Design review of an antibody Fv against the Acadianvirus head-to-tail stopper

The target is the head-to-tail stopper from Acadianvirus.

Target sequence: MKWHRDANGVYTSGPFTVQHHAHAGGFWTADGPHVKACSWPTKRQAQIDAGQAASARAADPNVTPVVGDVVMVSGTRRGQITAIMRGDREPLYCIVFARGRKLCLFRREIEVIVP

Starting Fv, with VH and VL each numbered sequentially: VH: QVQLVQSGAEVKKPGASVKVSCKASGYTLTDYDTHWVRQAPGQGLEWMGETDRYYGIITYNEKFKGKATMTRDTSTSTAYMELSSLRSEDTAVYYCTITKSSPPPKHYWGQGTLVTVSS VL: DIVMTQTPLSLSVTPGQPASISCRSSQSYLPGGAQMPVEWYLQKPGQSPKLLIYKTPIRYSGVPDRFSGSGSGTGFTLKISRVEAEDVGVYYCFQNFSKQKTFGGGTKLEIK

Co-folded model of the target and the binder:
């Protein structure tokens, strides 16, 4: 699972965040789809919590994608969902690839993977 | 600018049902966990249940299973809570509240809906 | 279910003096040294509740720094360093960790 530090010092990986809180001598929290709601002593523990949620999601072929999910398209192209367009019909998942190229695809055209 | 606006006060007889609505404006309801909370007159807050933002999974307080039915209409950004077989003990203010803890954290409450059950 | 027991039931405070409100959970076991997140709400007279503190010590946006939260294990505390007239109302702790979420019974704060 790949983590990136953003401009605010928050670690991100797909739809997941991990952040430090200086309160009470310091602690770490993770957030994202089905992450546990507790405070961890270390960054690694918060990252493991997010990683377990990410692995469970990638192992479920019927998982509902969310904004931020990293996906594989045609088994070869890695992208990230930036928007979900909903209507009366099947949702479209708008994906950004390397170099900023964009496509909007149906659920059956994408595979949610570990970020 | 973000508001939760709940439906108006209701007066019901015992045995009736009521459906309280909670409309979100200025954001998408599916980006938040939705909770329902009740407060009987002069009493504290009591959690009734939640709808998970990611999958719409509902967890009821065990006390309200079979009594409360929580639903939502994502096309109108409206959450609903229906109470069946009303009794006088169900007289309370019913709140909806929404939350997300991911940065930036957001937390909002509706104005409350008074439901009065009397014969 | 995790029971959240608040004390005191009420308190009267002279303006400018500190106040302290306690909340105790019936259960604290979390693996790996994890801590249960506790929230604090204020319900001012005639208003909906408002979030003050989340994840035990973190102030919500716009909450004055005279409010602080602390705790670990089963014991949690909300402190107000200098009480002001606008702080009047009922304070509730809340655990959002277990599937069955629970509020404390509430603590009424009044000005002497």

All structures and outcomes described here are computed predictions, assessed at the binding interface, and none is an experimental measurement.

The first variant pairs VH Tyr54Asp with VL Asn96Leu and seems, in the predictions, to diminish affinity relative to the starting design, which serves as the baseline. In CDR-H2, VH Tyr54 lies against target Gly32 and Pro33 and hydrogen bonds to the Gly32 backbone. In CDR-L3, VL Asn96 only grazes target Ala37. The variant has no reliable pose, so its contacts are unknown. Aspartate plausibly suits this site poorly, since it removes the ring and puts a negative charge near target Asp31, but the two mutations cannot be judged separately.

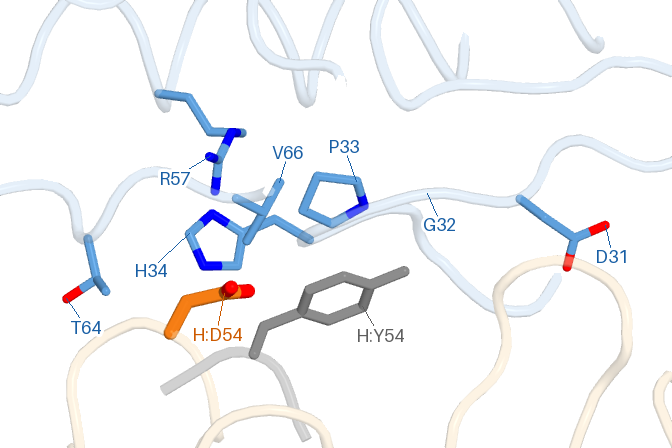
VH Tyr54Asp near target Asp31, Gly32 and Pro33, with the old side chain in gray, the new one in orange and target residues in blue. Each close-up shows one of several predicted models, with close polar atoms joined by dashes; the text counts only contacts that most of the models share.

For VL Ile58His, the model indicates impaired binding to the target. VL Ile58, in CDR-L2, nestles against target His21, His23 and Phe27. With histidine there, the complex is too uncertain to interpret. A flat, polar imidazole may fit among these rings less well than a branched hydrocarbon does. The baseline stays.

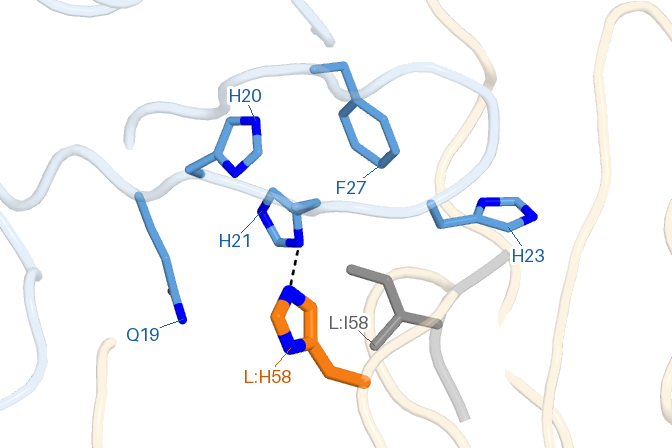
VL Ile58His beside target His21, His23 and Phe27.

For the binder carrying VH Tyr54Ser, VH Ser101Lys and VL Ile58Thr, predicted association is disfavored relative to the baseline. Serine gives up the ring that covers target Pro33, and threonine offers less nonpolar surface to target Phe27. VH Ser101, in CDR-H3, hydrogen bonds to target Asp31. Lysine could in principle pair with that acid, but it is much longer and may not fit. No dependable pose emerges to show which change matters, and all three are dropped.

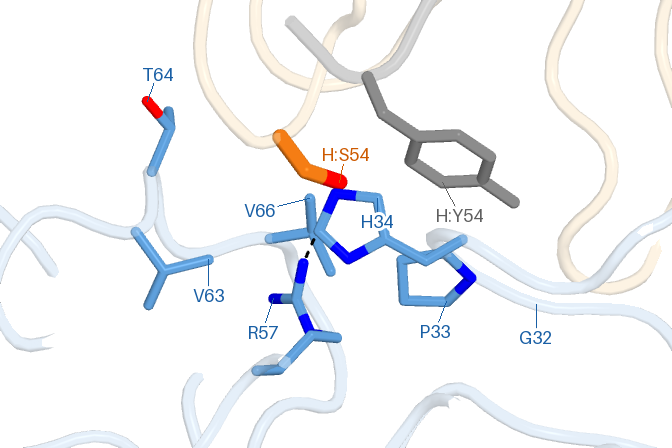
VH Tyr54Ser with target Gly32, Pro33 and His34.

VL Ile58Leu appears to lower predicted affinity. Leucine has the size and hydrophobicity of isoleucine but branches one carbon farther from the backbone. Even this conservative change leaves the model unsure where the Fv sits. The inference is that the contact with target His21, His23 and Phe27 depends on shape as well as hydrophobicity, and isoleucine is retained.

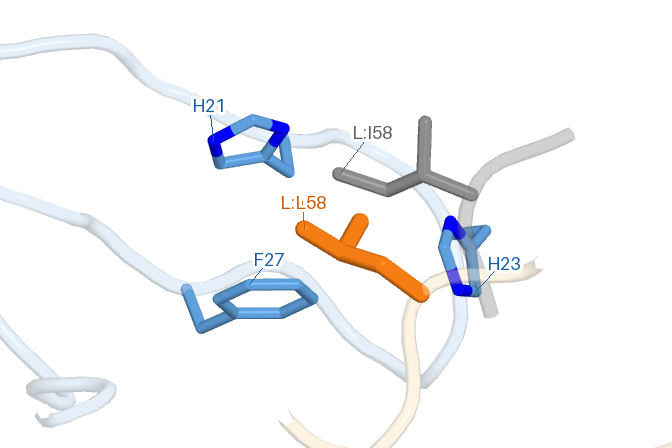
VL Ile58Leu next to target His21, His23 and Phe27.

Modelling VL Lys55Ser together with VL Ile58His gives poorer binding than the baseline. VL Lys55, also in CDR-L2, both rests on target Thr29 and hydrogen bonds to it, and serine is probably too short to do the same. The pose is again unresolved. Because the histidine is unfavorable on its own, this variant says little about the serine, and neither is kept.

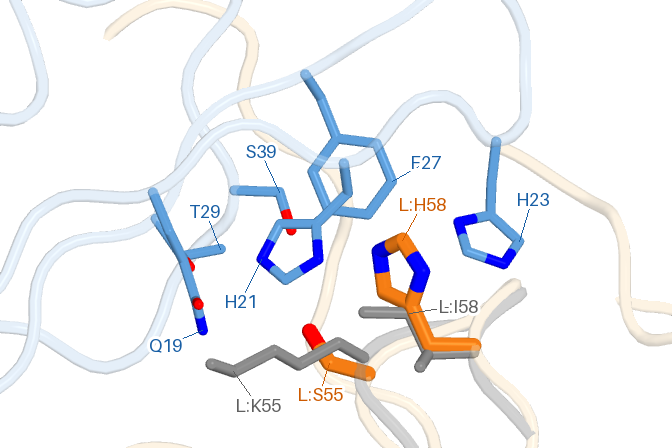
VL Ile58His and VL Lys55Ser near target His21, His23, Phe27 and Thr29, with the variant overlaid on the earlier design's pose.

With VH Tyr54Val and VH Tyr55Asn, computed association falls below that of the baseline. Next to the VH Tyr54 contact with target Gly32 and Pro33, VH Tyr55 leans on target His34, Val63 and Thr64 and hydrogen bonds to target Arg57. Removing both rings may leave CDR-H2 with too little contact surface, although there is no trustworthy structure to confirm this or to divide the cost. The baseline is unchanged.

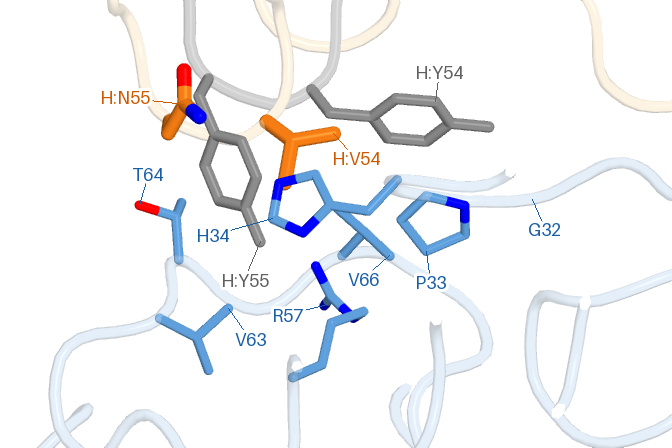
VH Tyr54Val and VH Tyr55Asn with target Gly32, Pro33, His34, Arg57, Val63 and Thr64.

VL Ile58Val seems to weaken predicted affinity. Valine keeps the branching of isoleucine and lacks just one carbon, yet the model cannot settle on a placement. Taken with the leucine and histidine results, this suggests that both the reach and the shape of isoleucine matter against target His21, His23 and Phe27. The starting design remains the baseline.

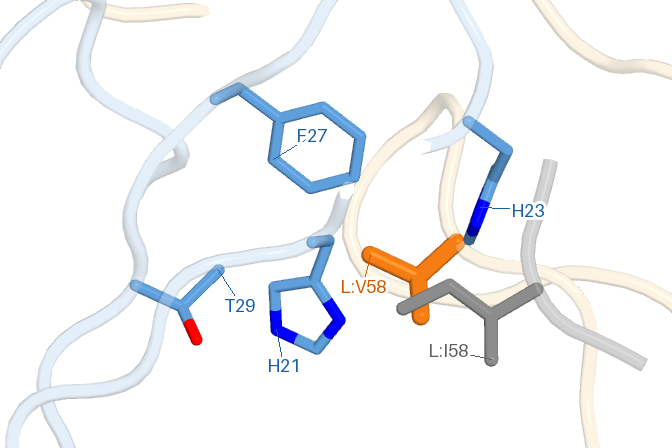
VL Ile58Val alongside target His21, His23, Phe27 and Thr29.

For VH Tyr54Phe, VL Gln35Lys and VL Pro37Ile combined, the model reports greatly improved binding. Lacking the hydroxyl, VH Phe54 makes no hydrogen bond to target Gly32, but it still covers Gly32 and Pro33 and now reaches target Val66, a nonpolar setting that should suit a plain ring. In CDR-L1, VL Lys35 preserves the bond that glutamine made to target Ser39, which runs backbone to backbone. VL Ile37 keeps proline's contacts with target Ala37 and Cys38 and extends to Ser39. Elsewhere, VL Lys55 gains contact with target Phe27, while the VL Gly32 backbone loses its hydrogen bond to target Gln45. Broader packing is a reasonable explanation, though no single mutation can take the credit. All three enter the new baseline.

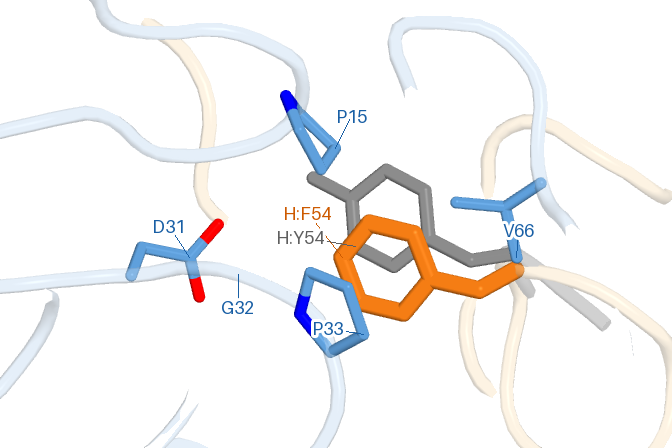
VH Tyr54Phe near target Gly32, Pro33 and Val66, with the earlier binder overlaid on the variant's pose.

For the binder carrying VH Phe54Leu, VL Ala34Pro and VL Lys35Tyr, modelled association is less favorable than for this baseline. VH Leu54 holds on to target Pro33 and Val66, trades Gly32 for His34, and forms backbone hydrogen bonds with target Thr64. VL Pro34 touches target Cys38 and Trp40 as alanine did, and VL Tyr35 keeps the bond to target Ser39 while adding contact with target Pro41. Gains elsewhere include a salt bridge from VL Lys55 to target Asp31. However, VH Ser101 loses its bond to Asp31, VL Lys55 leaves target Phe27, and VL Ile58 leaves target His23. Looser CDR-L2 packing may outweigh the additions, but the contacts give no clear verdict. The variant is set aside.

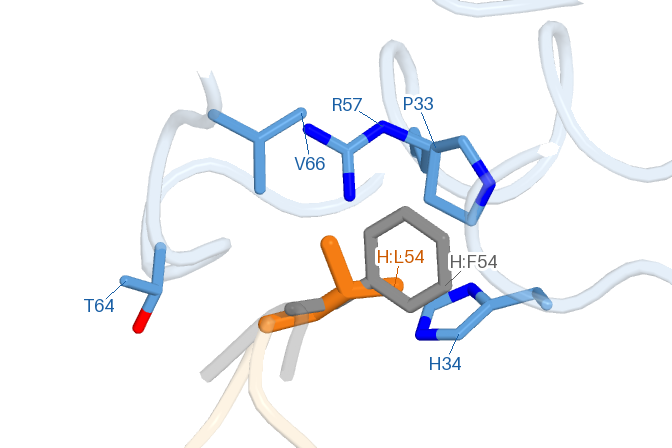
VH Phe54Leu near target Pro33, His34, Thr64 and Val66, with the earlier binder overlaid on the variant's pose.

VL Lys35Tyr with VL Ile37Tyr appears to reduce predicted affinity sharply. In the baseline these positions hold target Ala37, Cys38 and Ser39 through a backbone bond and close packing, while the variant has no credible pose. Tyrosine at VL 35 is compatible with that bond in the previous variant, so suspicion falls on crowding by the ring at VL 37, or by both rings together. Neither mutation is adopted.

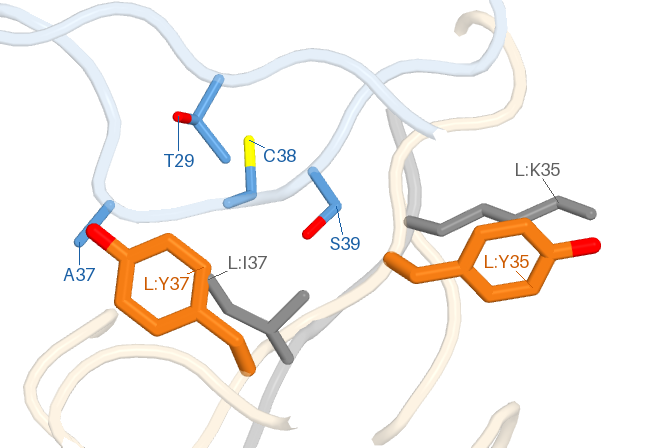
VL Ile37Tyr and VL Lys35Tyr with target Thr29, Ala37, Cys38 and Ser39.

Modelling VH Pro104Asn with VL Phe97Tyr gives improved binding to the target. VH 104, in CDR-H3, makes no consistent target contact as either residue, and VL Tyr97, in CDR-L3, lies on target Lys36 and Cys38 just as phenylalanine did. The differences appear elsewhere: the VH Pro103 backbone gains a hydrogen bond to target Gln19, and VL Lys55 loses its hydrogen bond to target Thr29. Replacing a rigid proline may let CDR-H3 settle against the target, though a contribution from the tyrosine cannot be excluded. Both mutations join the baseline.

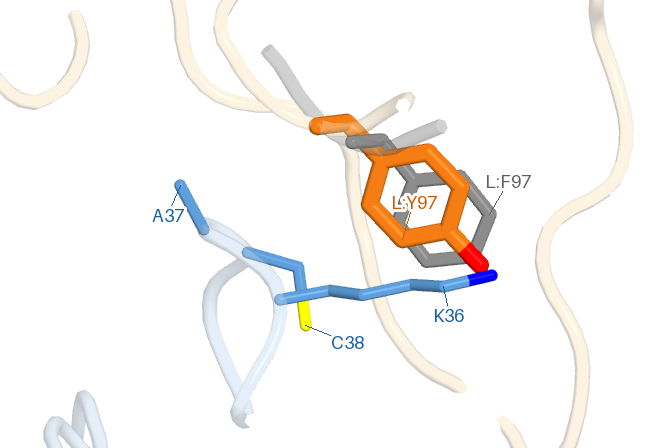
VL Phe97Tyr beside target Lys36, Ala37 and Cys38.

With VH Phe54Leu and VL Pro57Phe, predicted association is disfavored relative to the baseline. VH Leu54 again adds contact with target His34 and backbone bonds to target Thr64. VL Phe57, in CDR-L2, meets the same target His23, Ala24 and Phe27 as proline, so its bulk brings no new partner. VL Lys55 gains polar links to target Thr29 and Asp31, and VH Ser75 gains a backbone bond to target Arg86. Against this, VH Tyr55 comes away from target Thr64 and Val66, and VH Pro103 loses its bond to target Gln19. Both variants with VH Leu54 gain hydrogen bonds yet fare worse, hinting that leucine shifts the fit unhelpfully, although it is never tested alone. The baseline holds.

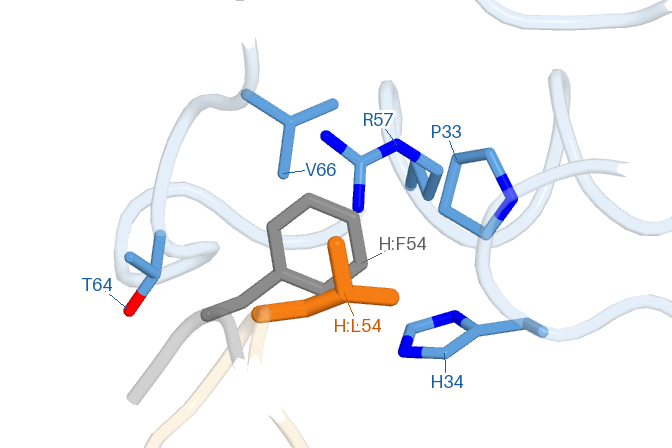
VH Phe54Leu among target Pro33, His34, Thr64 and Val66, with the earlier binder overlaid on the variant's pose.

VH Tyr55Asn on its own seems to enhance predicted affinity. In this baseline, VH Tyr55 spreads over target Thr64, Pro65, Val66 and Ile84 and hydrogen bonds to the Pro65 backbone. Asparagine retains only the Thr64 and Val66 contacts, while VH Ser102 gains a hydrogen bond to target Asp31. The local losses do not explain the improvement, but a smaller side chain may let the heavy-chain loops seat better. The same mutation belongs to an unfavorable variant when paired with VH Tyr54Val in the starting design, so its value may depend on a neighboring ring or on the other accumulated changes. It is carried into the baseline.

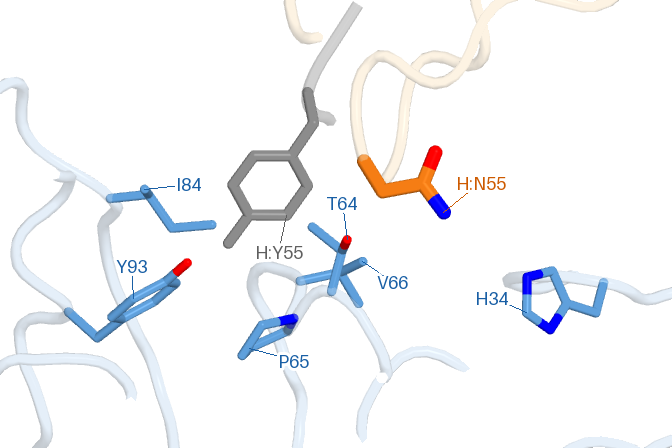
VH Tyr55Asn near target Thr64, Pro65, Val66 and Ile84.

For VL Ile58Leu with VL Tyr97Lys, the model indicates greatly impaired binding. VL Leu58 still touches target His21, His23 and Phe27, but VL Lys97 keeps only target Cys38 and loses target Lys36. Exchanging a ring for a positive charge near another lysine is plausibly costly, and the leucine is already unfavorable alone in the starting design. VH Asn55 also leaves target Thr64, VH Ser102 loses its bond to target Asp31, and VL Lys55 leaves target His21. Restored hydrogen bonds from VL Gly32 to target Gln45 and from VL Lys55 to target Thr29 do not appear to compensate, and the baseline stands.

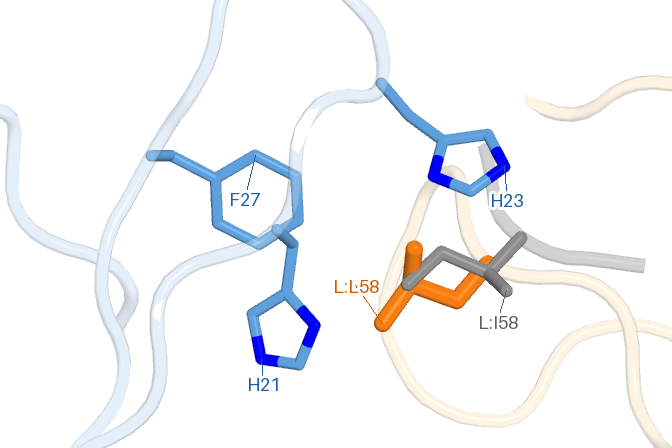
VL Ile58Leu against target His21, His23 and Phe27.

The best design overall carries VH Tyr54Phe, Tyr55Asn and Pro104Asn, with VL Gln35Lys, Pro37Ile and Phe97Tyr. It is predicted to bind far better than the starting design, and its interface is modelled with confidence.

Final Fv sequence: VH: QVQLVQSGAEVKKPGASVKVSCKASGYTLTDYDTHWVRQAPGQGLEWMGETDRFNGIITYNEKFKGKATMTRDTSTSTAYMELSSLRSEDTAVYYCTITKSSPNPKHYWGQGTLVTVSS VL: DIVMTQTPLSLSVTPGQPASISCRSSQSYLPGGAKMIVEWYLQKPGQSPKLLIYKTPIRYSGVPDRFSGSGSGTGFTLKISRVEAEDVGVYYCFQNYSKQKTFGGGTKLEIK

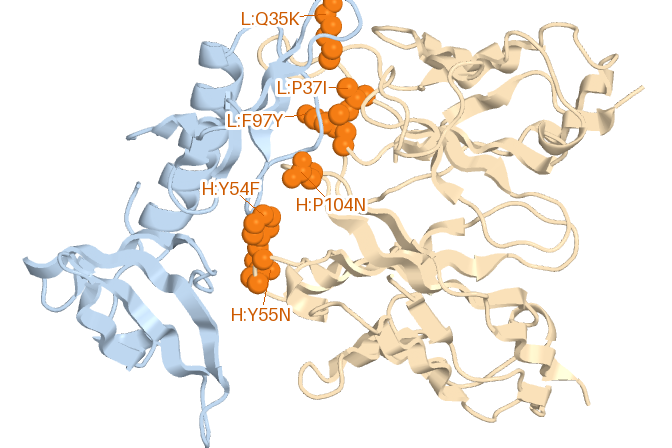
The whole final complex, with the target in pale blue, the binder in pale orange and side chains that differ from the start as orange spheres.

Against this target, the predictions favor closely fitted packing with a few polar anchors. The target patch of His21, His23 and Phe27 is best served by isoleucine at VL 58, with VL Pro57 alongside and the long VL Lys55 reaching across to target Thr29. Along target Lys36 to Trp40, the preferred arrangement is a small alanine at VL 34, a backbone bond from VL Lys35, a branched aliphatic residue at VL 37 and an aromatic ring at VL 97. Target Gly32, Pro33, Thr64 and Val66 favor phenylalanine at VH 54 beside a compact asparagine at VH 55. Target Asp31 takes a salt bridge from VH Arg53, a position never varied, and a hydrogen bond from VH Ser102, which also bonds to target Thr17. The VH Pro103 backbone bonds to target Gln19, with asparagine following at VH 104.

The predictions argue most directly against replacing VL Ile58, even with leucine or valine. On the weaker evidence of combined mutations, they also disfavor a nonaromatic residue at VH 54, bulky rings at VL 37 or VL 57, and lysine at VL 97. Extra hydrogen bonds are a poor guide by themselves, since several variants gain them and are still predicted to bind less well.